# A nanobody against ImuA, mutation by mutation

The surface this nanobody covers on ImuA, a protein from Alphaproteobacteria, is made of an exposed strand edge, a neighbouring helix and the loop that follows that helix. Aliphatic side chains fill the space between strand and helix, and several charged residues line the helical side.

The target sequence: MSADLFSSFPLRKARVHEVLGPAAVSFAAVTAAQAGAGLLWVREGWRGEMPNPVGLSPYFDPSTLLVAQVKTQADGLAVMEEALRDGALPLVVIELGQPLGLTPGRRLQLAAQAGQSTGLCLISDGMGSNAAETRWQCAPVFDPVFDPGDSTLQRWDLIKNKSGTLGAWHVRWDTASRRLRMVSPAGK

The starting nanobody: QVQLQESGGGLVQAGGSLRLSCAASGIIIRLAILAWYRQTPGKQRERIAIILTRGFTAYVDSVKGRFTISRDDAKNTMYLQMNSLIPEDTAVYYCNLSILLGGRLQSFWGRGTQVTVSS

Computed backbone of the complex, before any changes:
């Protein structure tokens, strides 16, 4: 029995998840759009400008995005842990530049549980933590059919899942309805 | 009784500066996440800056680089330094305090202070 996308997305609350790949920012934006009222985005200040606001606007109003710019990943993790534990912000996103060790990963999971909030770590390939609830790999795919109301067709692979099966799907974001559509299952 | 009182609002010319204060009584702010919100008529109140218990800050893009949130836990007060003001900054500004008490999130609000930026 193949996994249903919507049994694994939206992301399970009170947990910390991971995403990688060239469409990872789009995945985070879809997650933020479905979480509703607020998003804290944590990044190191040396990274420069935020993701392109035009790329975020199909999902949510980027003018509402709170950004914490920190000097080190250790500071970023401290920010994320505190914000998750507080729970005033339903989604906290962090960009990681280095692998997340098991102990810091477990601290984030405990913080998310305490605050009933959701965490999402943007990682590079090979940087995943065993503590993560799910891990997603996201990439744009060629789309021979253009529809100006739709986002780019993407492939989302669920490559780690503590509480279920893995899967892969072709998806689109419908800007007008603000809904994620599963276009088709994707092959292994 | 928890009370938050904003001060420092007023009328200022574009390009000018203001410093808002939010004094807390009936609660110690040291363990709280603090925020500034603003609201223009006909729009929803928006969160523009937060400061965490360890002093880390976050801002929305429209105020980043111009506004600075800070806290003085010894004075039980938080601040918003607002520089390079533009007419779009005209709003009622509210302070907000969020704290876990007994494992439950509690949120408290000030009454608001008007900031008007003339062109």
């Amino acid at each position: 029995m193949s996994a249903d996308l919507f049994s694994s997305f939206p992301l399970r609350k009170a947990r910390v998840h991971e995403v990688l790949g060239p469409a990872a920012v789009s995945f985070a934006a879809v997650t933020a759009a479905q979480a509703g009222a607020g998003l804290l985005w944590v990044r190191e200040g040396w990274r420069g400008e935020m993701p392109n606001p035009v790329g975020l606007s199909p999902y949510f109003d980027p003018s509402t995005l709170l950004v914490a710019q920190v000097k080190t990943q250790a500071d970023g993790l401290a920010v994320m842990e505190e914000a998750l534990r507080d729970g005033a912000l339903p989604l906290v996103v962090i960009e990681l530049g280095q692998p997340l060790g098991l102990t810091p990963g477990r601290r984030l999971q405990l913080a998310a549980q305490a605050g009933q909030s959701t965490g999402l770590c943007l990682i590079s390939d090979g940087m995943g933590s065993n503590a993560a609830e799910t891990r997603w790999q996201c990439a744009p795919v060629f789309d021979p059919v253009f529809d100006p109301g739709d986002s780019t067709l993407q492939r989302w692979d669920l490559i780690k899942n503590k509480s279920g099966t893995l899967g892969a799907w072709h998806v689109r974001w419908d800007t007008a309805s603000r809904r994620l559509r599963m276009v088709s299952p994707a092959g292994k | 009784q928890v009370q938050l009182q904003e001060s420092g609002g007023g009328l200022v010319q574009a390009g000018g500066s203001l410093r808002l204060s939010c004094a807390a009584s009936g609660i110690i702010i040291r363990l709280a996440i603090l925020a500034w919100y603003r609201q223009t008529p006909g729009k929803q109140r928006e969160r523009i800056a937060i400061i965490l218990t360890r002093g880390f800050t976050a801002y929305v893009d429209s105020v980043k680089g111009r506004f600075t949130i800070s806290r003085d836990d010894a004075k039980n007060t938080m601040y918003l330094q607002m520089n390079s003001l533009i007419p779009e900054d005209t709003a009622v500004y509210y302070c907000n305090l969020s704290i876990l008490l007994g494992g439950r999130l509690q949120s408290f609000w000030g009454r608001g202070t008007q900031v008007t930026v003339s062109s």

Residues are numbered sequentially along each chain, without an antibody numbering scheme. All structures and binding outcomes here are computational estimates, and none has been measured.

In the starting model, CDR2 makes most of the contacts. The binder's Y59 pairs backbone to backbone with target V67, its T53 hydrogen-bonds to target E82, and its I50, L52, F56 and A58 lie across the strand and helix. Framework residues R47 and V60 flank the strand, while I33 of CDR1 meets target D86 and L105 of CDR3 meets target A88. Each variant is built on the best design so far, the incumbent, and compared with it. Mutations always refer to the binder.

## A58F

A58F is a large predicted loss for binding. The alanine's methyl group sits against target V67 and A68, right beside the backbone pairing, and with phenylalanine the model finds no reliable placement for the nanobody. The ring is probably too bulky where the two main chains come so close.

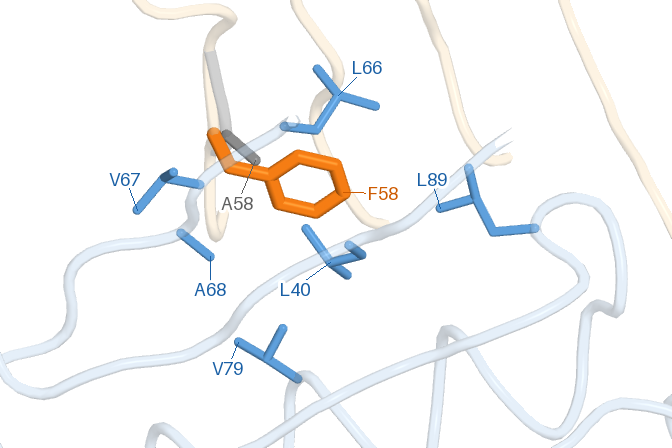
A58F overlaid on the earlier design's pose near target L40, L66, V67 and A68, with the old side chain gray, the new one orange and target residues blue. In every panel, a dashed line is a polar contact in that particular model; the description keeps to bonds found in a majority of the models.

## R54G

With R54G, the nanobody is predicted to bind much more loosely than the incumbent. The arginine only grazes target A78 and E82, yet without it the docking becomes uncertain, so direct contacts explain little. A positive charge near the acidic helix may help, or glycine may leave CDR2 too flexible.

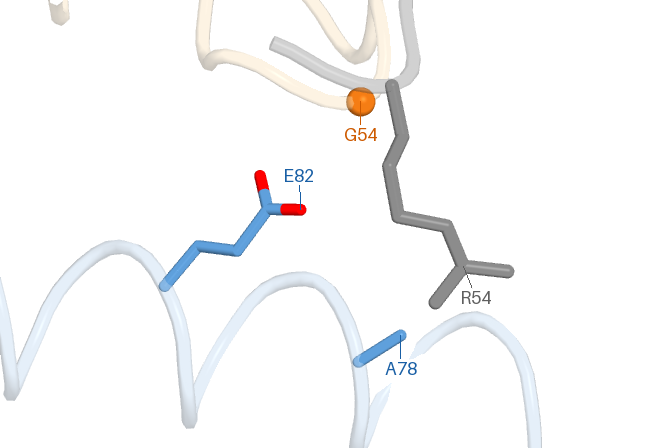
R54G beside target A78 and E82.

## I50L+T53H+T57W

For I50L+T53H+T57W, predicted binding is sharply down. Histidine keeps the threonine's hydrogen bonds to target E82, and position 57 stays at the margin of the strand. Leucine, however, loses the isoleucine's contact with target L40 and only brushes L89. New contacts from binder R47 to the target A88 backbone and from binder L105 to target G87 do not compensate. The lost packing is a plausible cause, but the three mutations cannot be separated.

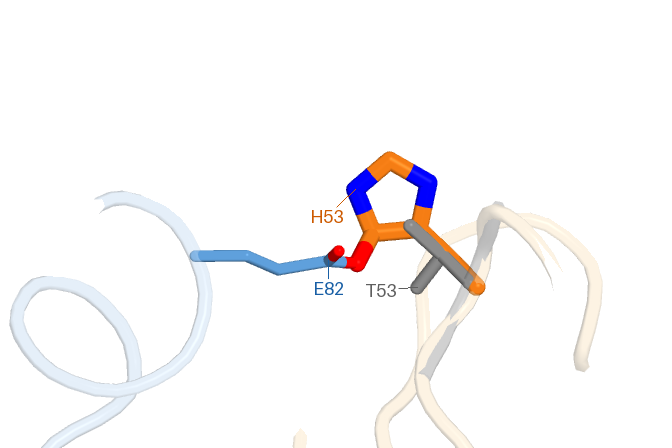
T53H beside target E82.

## F56G

F56G is a large loss for computed binding. The phenylalanine covers target D75 and V79 on the helix, and the glycine variant has no dependable docked structure. Removing the ring presumably uncovers the valine and makes the loop more flexible as well.

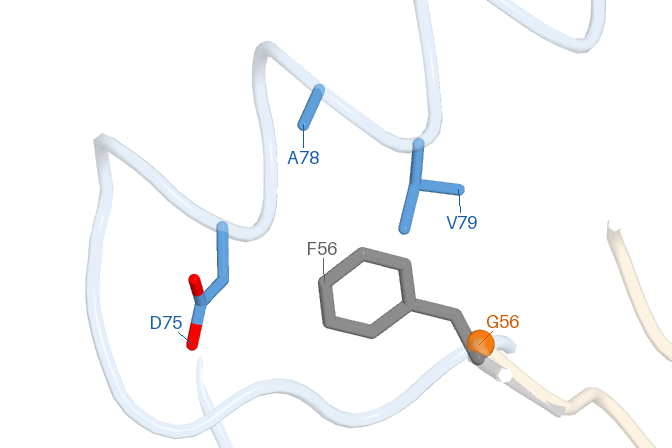
F56G overlaid on the earlier design's pose, with target D75, A78 and V79.

## A58S+L100D+L105F

A58S+L100D+L105F gives a far looser predicted binder than the incumbent, and its position on the target is unresolved. Serine brings a hydroxyl to the close contact with target V67 and A68, aspartate puts a negative charge near target D86, and phenylalanine enlarges the residue against target A88. Any of these could be responsible.

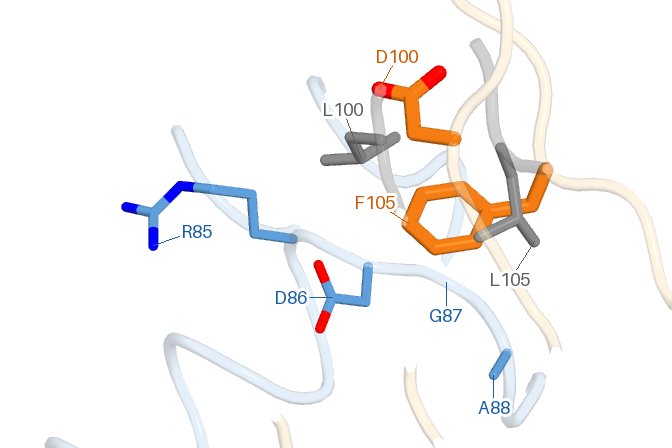
L105F and L100D with target R85, D86, G87 and A88.

## T53N+Y59Q+S98A

Predicted binding falls steeply with T53N+Y59Q+S98A. The mutations alter the partner of target E82, the residue paired with target V67, and a serine just within reach of target D86 and A88. Glutamine could in principle keep the backbone pairing, but the model yields no trustworthy complex in which to check.

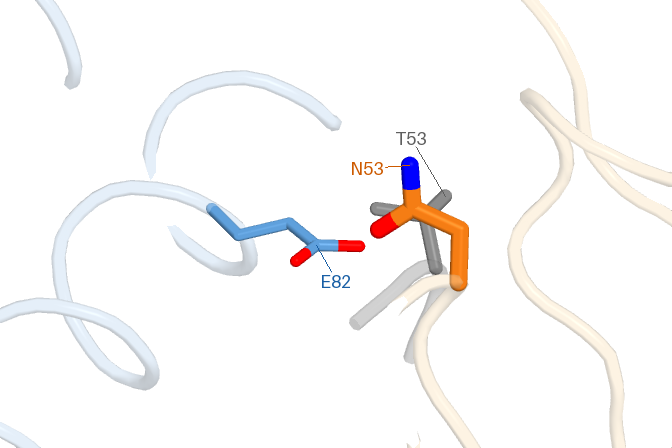
T53N overlaid on the earlier design's pose, next to target E82.

## L52P+R54N+F56Y

L52P+R54N+F56Y is a heavy predicted loss, with no settled binding mode. All three positions face the target helix. Proline replaces the leucine lying against V79 and E82 and constrains the backbone, asparagine removes a charge, and tyrosine adds a hydroxyl to the ring over D75 and V79. Proline looks the most disruptive, though it is not isolated here.

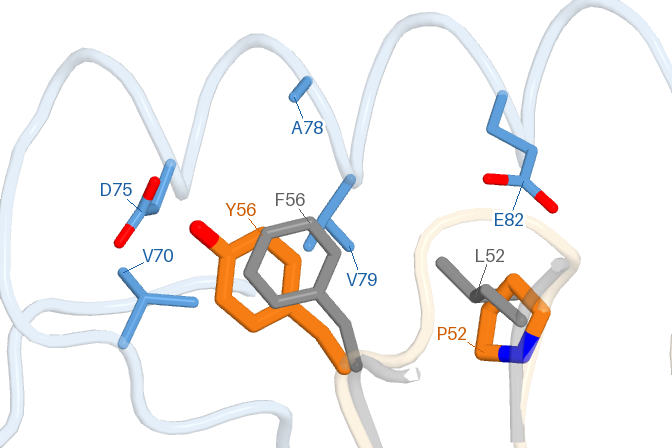
F56Y and L52P overlaid on the earlier design's pose, with target V70, D75, A78, V79 and E82.

## L52E+A58L+L105F

The L52E+A58L+L105F variant is expected to bind far more weakly than the incumbent, and it cannot be docked with confidence. Glutamate would bring a carboxylate against target V79 and the like-charged E82. Leucine may crowd the strand at target V67 and A68, and the effect of phenylalanine beside target A88 cannot be distinguished from the other two.

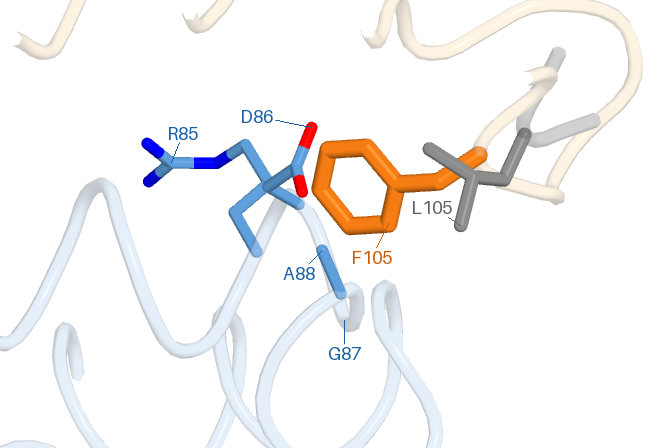
L105F overlaid on the earlier design's pose, with target R85, D86, G87 and A88.

## F56M+Y59K+L100I

For F56M+Y59K+L100I, computed binding is well down. Methionine still reaches target V79 but no longer covers D75. Lysine preserves the backbone bond to target V67, and isoleucine remains peripheral, skimming target D86 but no longer R85. Reduced cover of the helix may contribute, although these modest changes do not fully explain so large a drop.

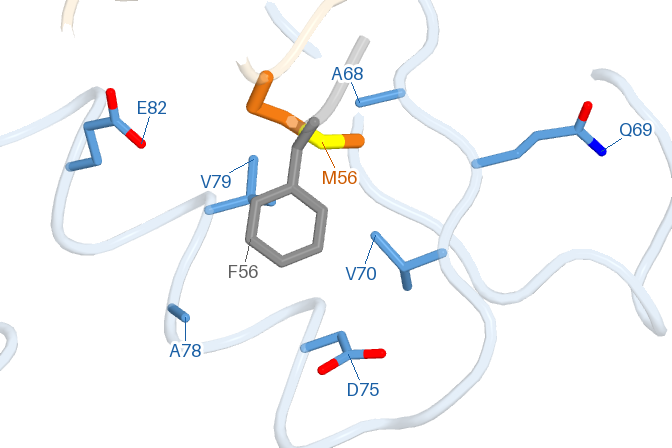
F56M among target A68, V70, D75, A78, V79 and E82.

## I33L+L52I+T57I

I33L+L52I+T57I is a large predicted loss, and the binding geometry becomes uncertain. Two of the mutations merely move a branch point, at position 33 against target D86 and at position 52 against target V79 and E82. The third removes a hydroxyl at the edge of the strand. Side-chain shape may matter here as much as hydrophobicity.

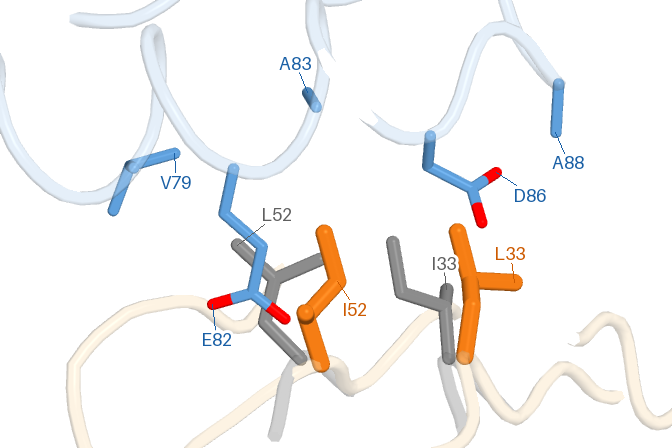
I33L and L52I overlaid on the earlier design's pose, with target V79, E82, A83, D86 and A88.

## I50V+L52K+Y59S

I50V+L52K+Y59S makes a much looser predicted binder than the incumbent, with no convincing orientation on the target. Valine shortens the reach toward target L40, and serine removes the ring from the residue paired with target V67. Lysine might complement target E82, but it would also place a charge by the nonpolar V79. Their separate effects are unknown.

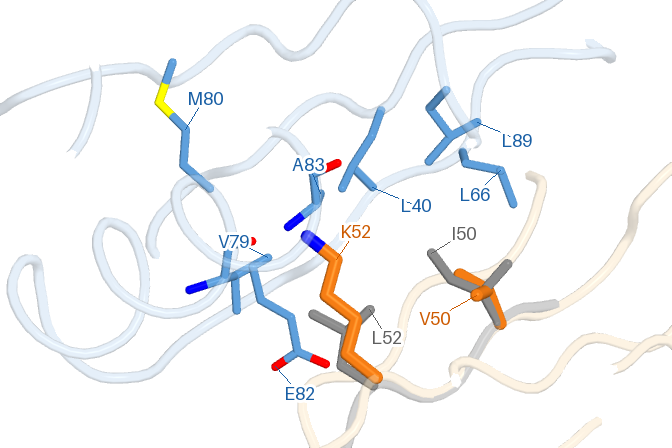
L52K and I50V overlaid on the earlier design's pose, with target L40, L66, V79, E82 and L89.

## F56R

With F56R, predicted binding is sharply down. The arginine lies along target A78 and V79 and forms a salt bridge with E82, giving up the contact with D75. Around it the interface rearranges: binder T53 loses a hydrogen bond to target E82 and gains bonds to D86, binder I50 picks up target L89, and binder A58 leaves target V67. The salt bridge apparently cannot make up for the missing ring and the disturbed fit.

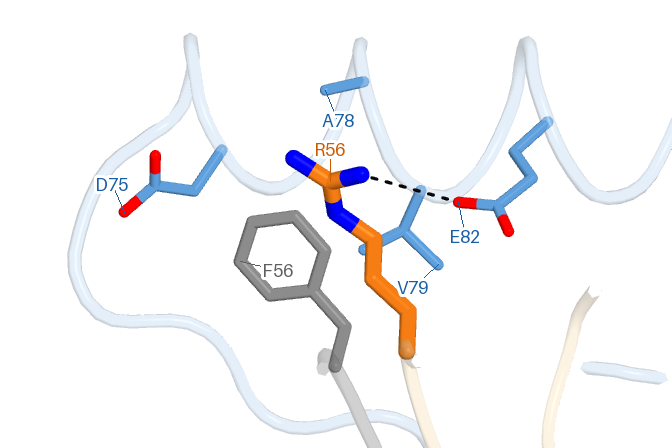
F56R with target D75, A78, V79 and E82.

## T57Y

T57Y is a large loss for predicted binding. Both side chains make only glancing contact with target V67 and A68, the threonine also with Q69, and binder R47 gains a hydrogen bond to the target A88 backbone. These contacts do not account for the result. Since the variants carrying tryptophan or isoleucine here also fare badly, threonine may support the local shape of CDR2.

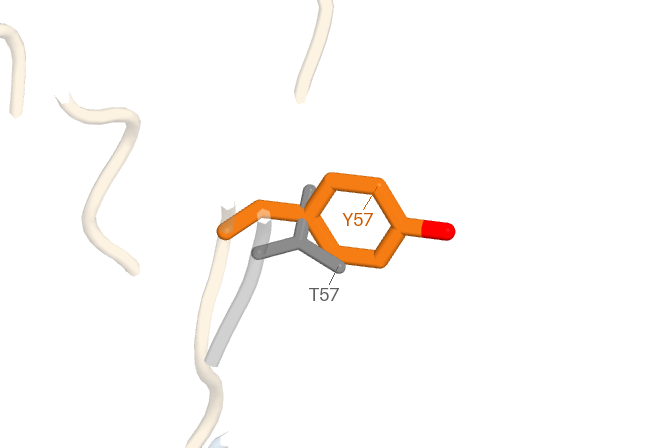
T57Y, with no target residue close enough to be drawn.

## L105K

L105K gives a tighter predicted binder than the incumbent. The leucine rests against target A88, whereas the lysine lies against D86, and binder S98 now hydrogen-bonds to that same aspartate. No salt bridge is modelled, but a positive side chain plausibly suits this acidic spot and helps CDR3 settle there. The L105K variant becomes the incumbent.

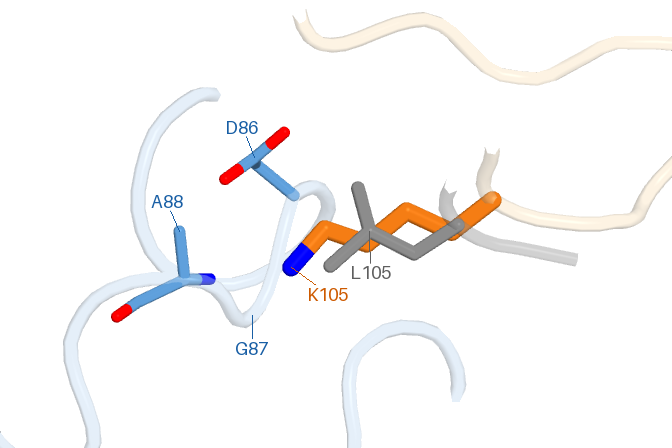
L105K with target D86, G87 and A88.

## T53S+L100R+S107T

For T53S+L100R+S107T, predicted binding is up. Serine keeps both hydrogen bonds to target E82, while losing the threonine's packing against it. In the incumbent, L100 simply leans on target R85; arginine instead hydrogen-bonds to the backbone of R85 and D86 and reaches G115. Position 107 makes no persistent target contact either way.

Arginine is well suited to donating hydrogen bonds to the exposed carbonyls at a helix end, which makes it the likeliest contributor, though the gain belongs to the set. All three mutations are carried forward with L105K.

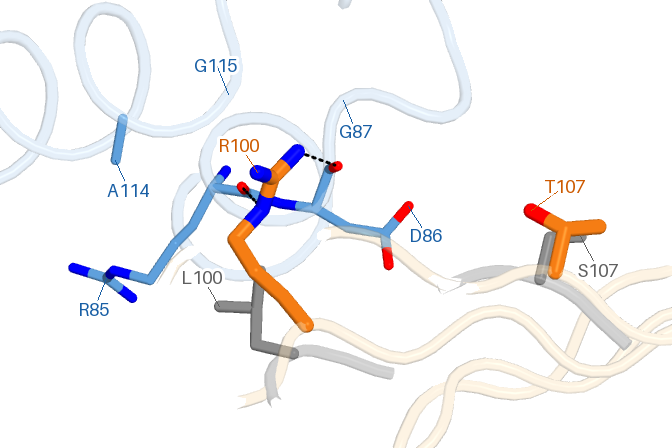
L100R and S107T with target R85, D86, G87, A114 and G115.

## A58M

A58M is a large predicted loss against the new incumbent. Methionine keeps target A68 and extends to L40, but it loses V67, and binder I50 loses its own contact with L40. The longer side chain seems to take its neighbour's place. As with phenylalanine, extra bulk here appears to disrupt the fit.

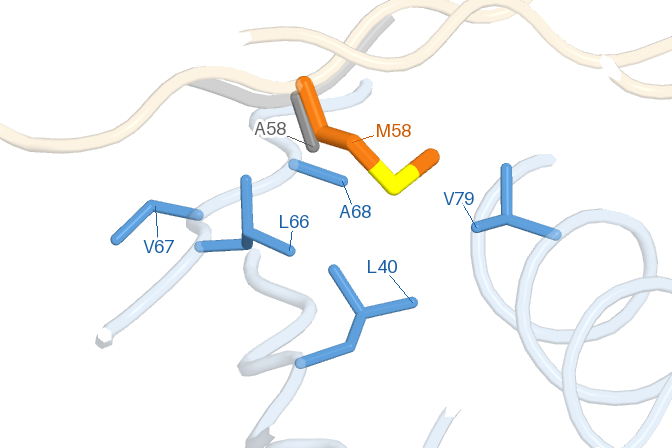
A58M with target L40, L66, V67, A68 and V79.

## R100Y

R100Y leaves the nanobody a far looser predicted binder than the incumbent. The backbone hydrogen bonds to target R85 and D86 disappear, and the tyrosine only skirts those residues, A114 and G115. This single mutation supports the idea that the site rewards arginine's reach and multiple donors more than bulk.

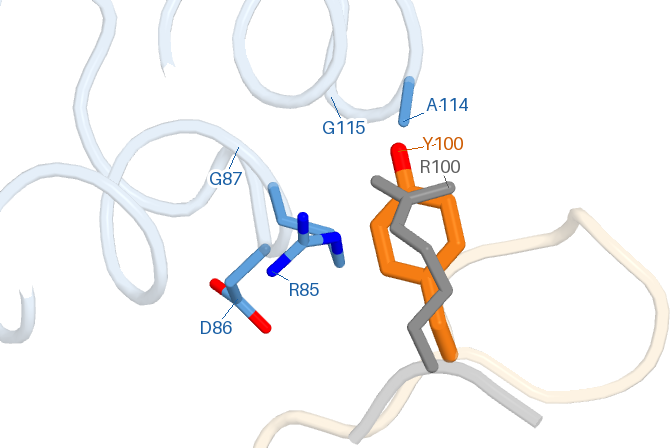
R100Y with target R85, D86, G87, A114 and G115.

## The resulting design

The best design overall carries T53S+L100R+L105K+S107T. It is predicted to bind far better than the starting nanobody, and its interface is modelled with confidence.

Its sequence: QVQLQESGGGLVQAGGSLRLSCAASGIIIRLAILAWYRQTPGKQRERIAIILSRGFTAYVDSVKGRFTISRDDAKNTMYLQMNSLIPEDTAVYYCNLSIRLGGRKQTFWGRGTQVTVSS

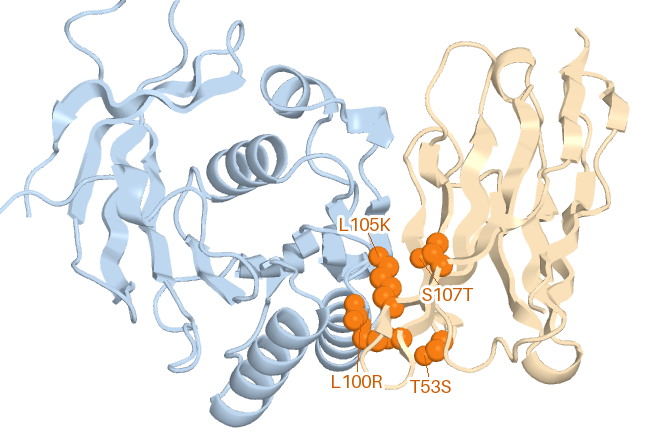
The whole final complex, with the target pale blue, the binder pale orange and the side chains that differ from the start as orange spheres.

## What ImuA asks of a binder

Along the target strand, the predictions favor a close fit: binder Y59 paired through its backbone with V67, a small alanine at 58 against V67 and A68, and isoleucine at 50 reaching L40 and L66. Binder R47 and V60 flank this patch, and in the final model binder K64 hydrogen-bonds to target Q69.

Over the target helix, they favor nonpolar cover from binder F56 on D75 and V79, L52 on V79 and E82, and I33 on E82 and D86. A small hydroxyl residue at 53, serine or threonine, supplies hydrogen bonds to target E82.

At the helix end, they favor polar and basic CDR3 residues. Binder R100 bonds to the backbone of target R85 and D86, and binder S98 to D86. Lysine is preferred to leucine at 105, although it is not among the firm contacts of the final model.

The predictions argue against bulk at 58, glycine or arginine at 56, and tyrosine at 100. They also favor keeping R54 and T57, which hardly contact the target yet whose single replacements cost heavily. Every variant that changes I50 or L52 fares badly too, but always alongside other mutations, so those preferences are less certain.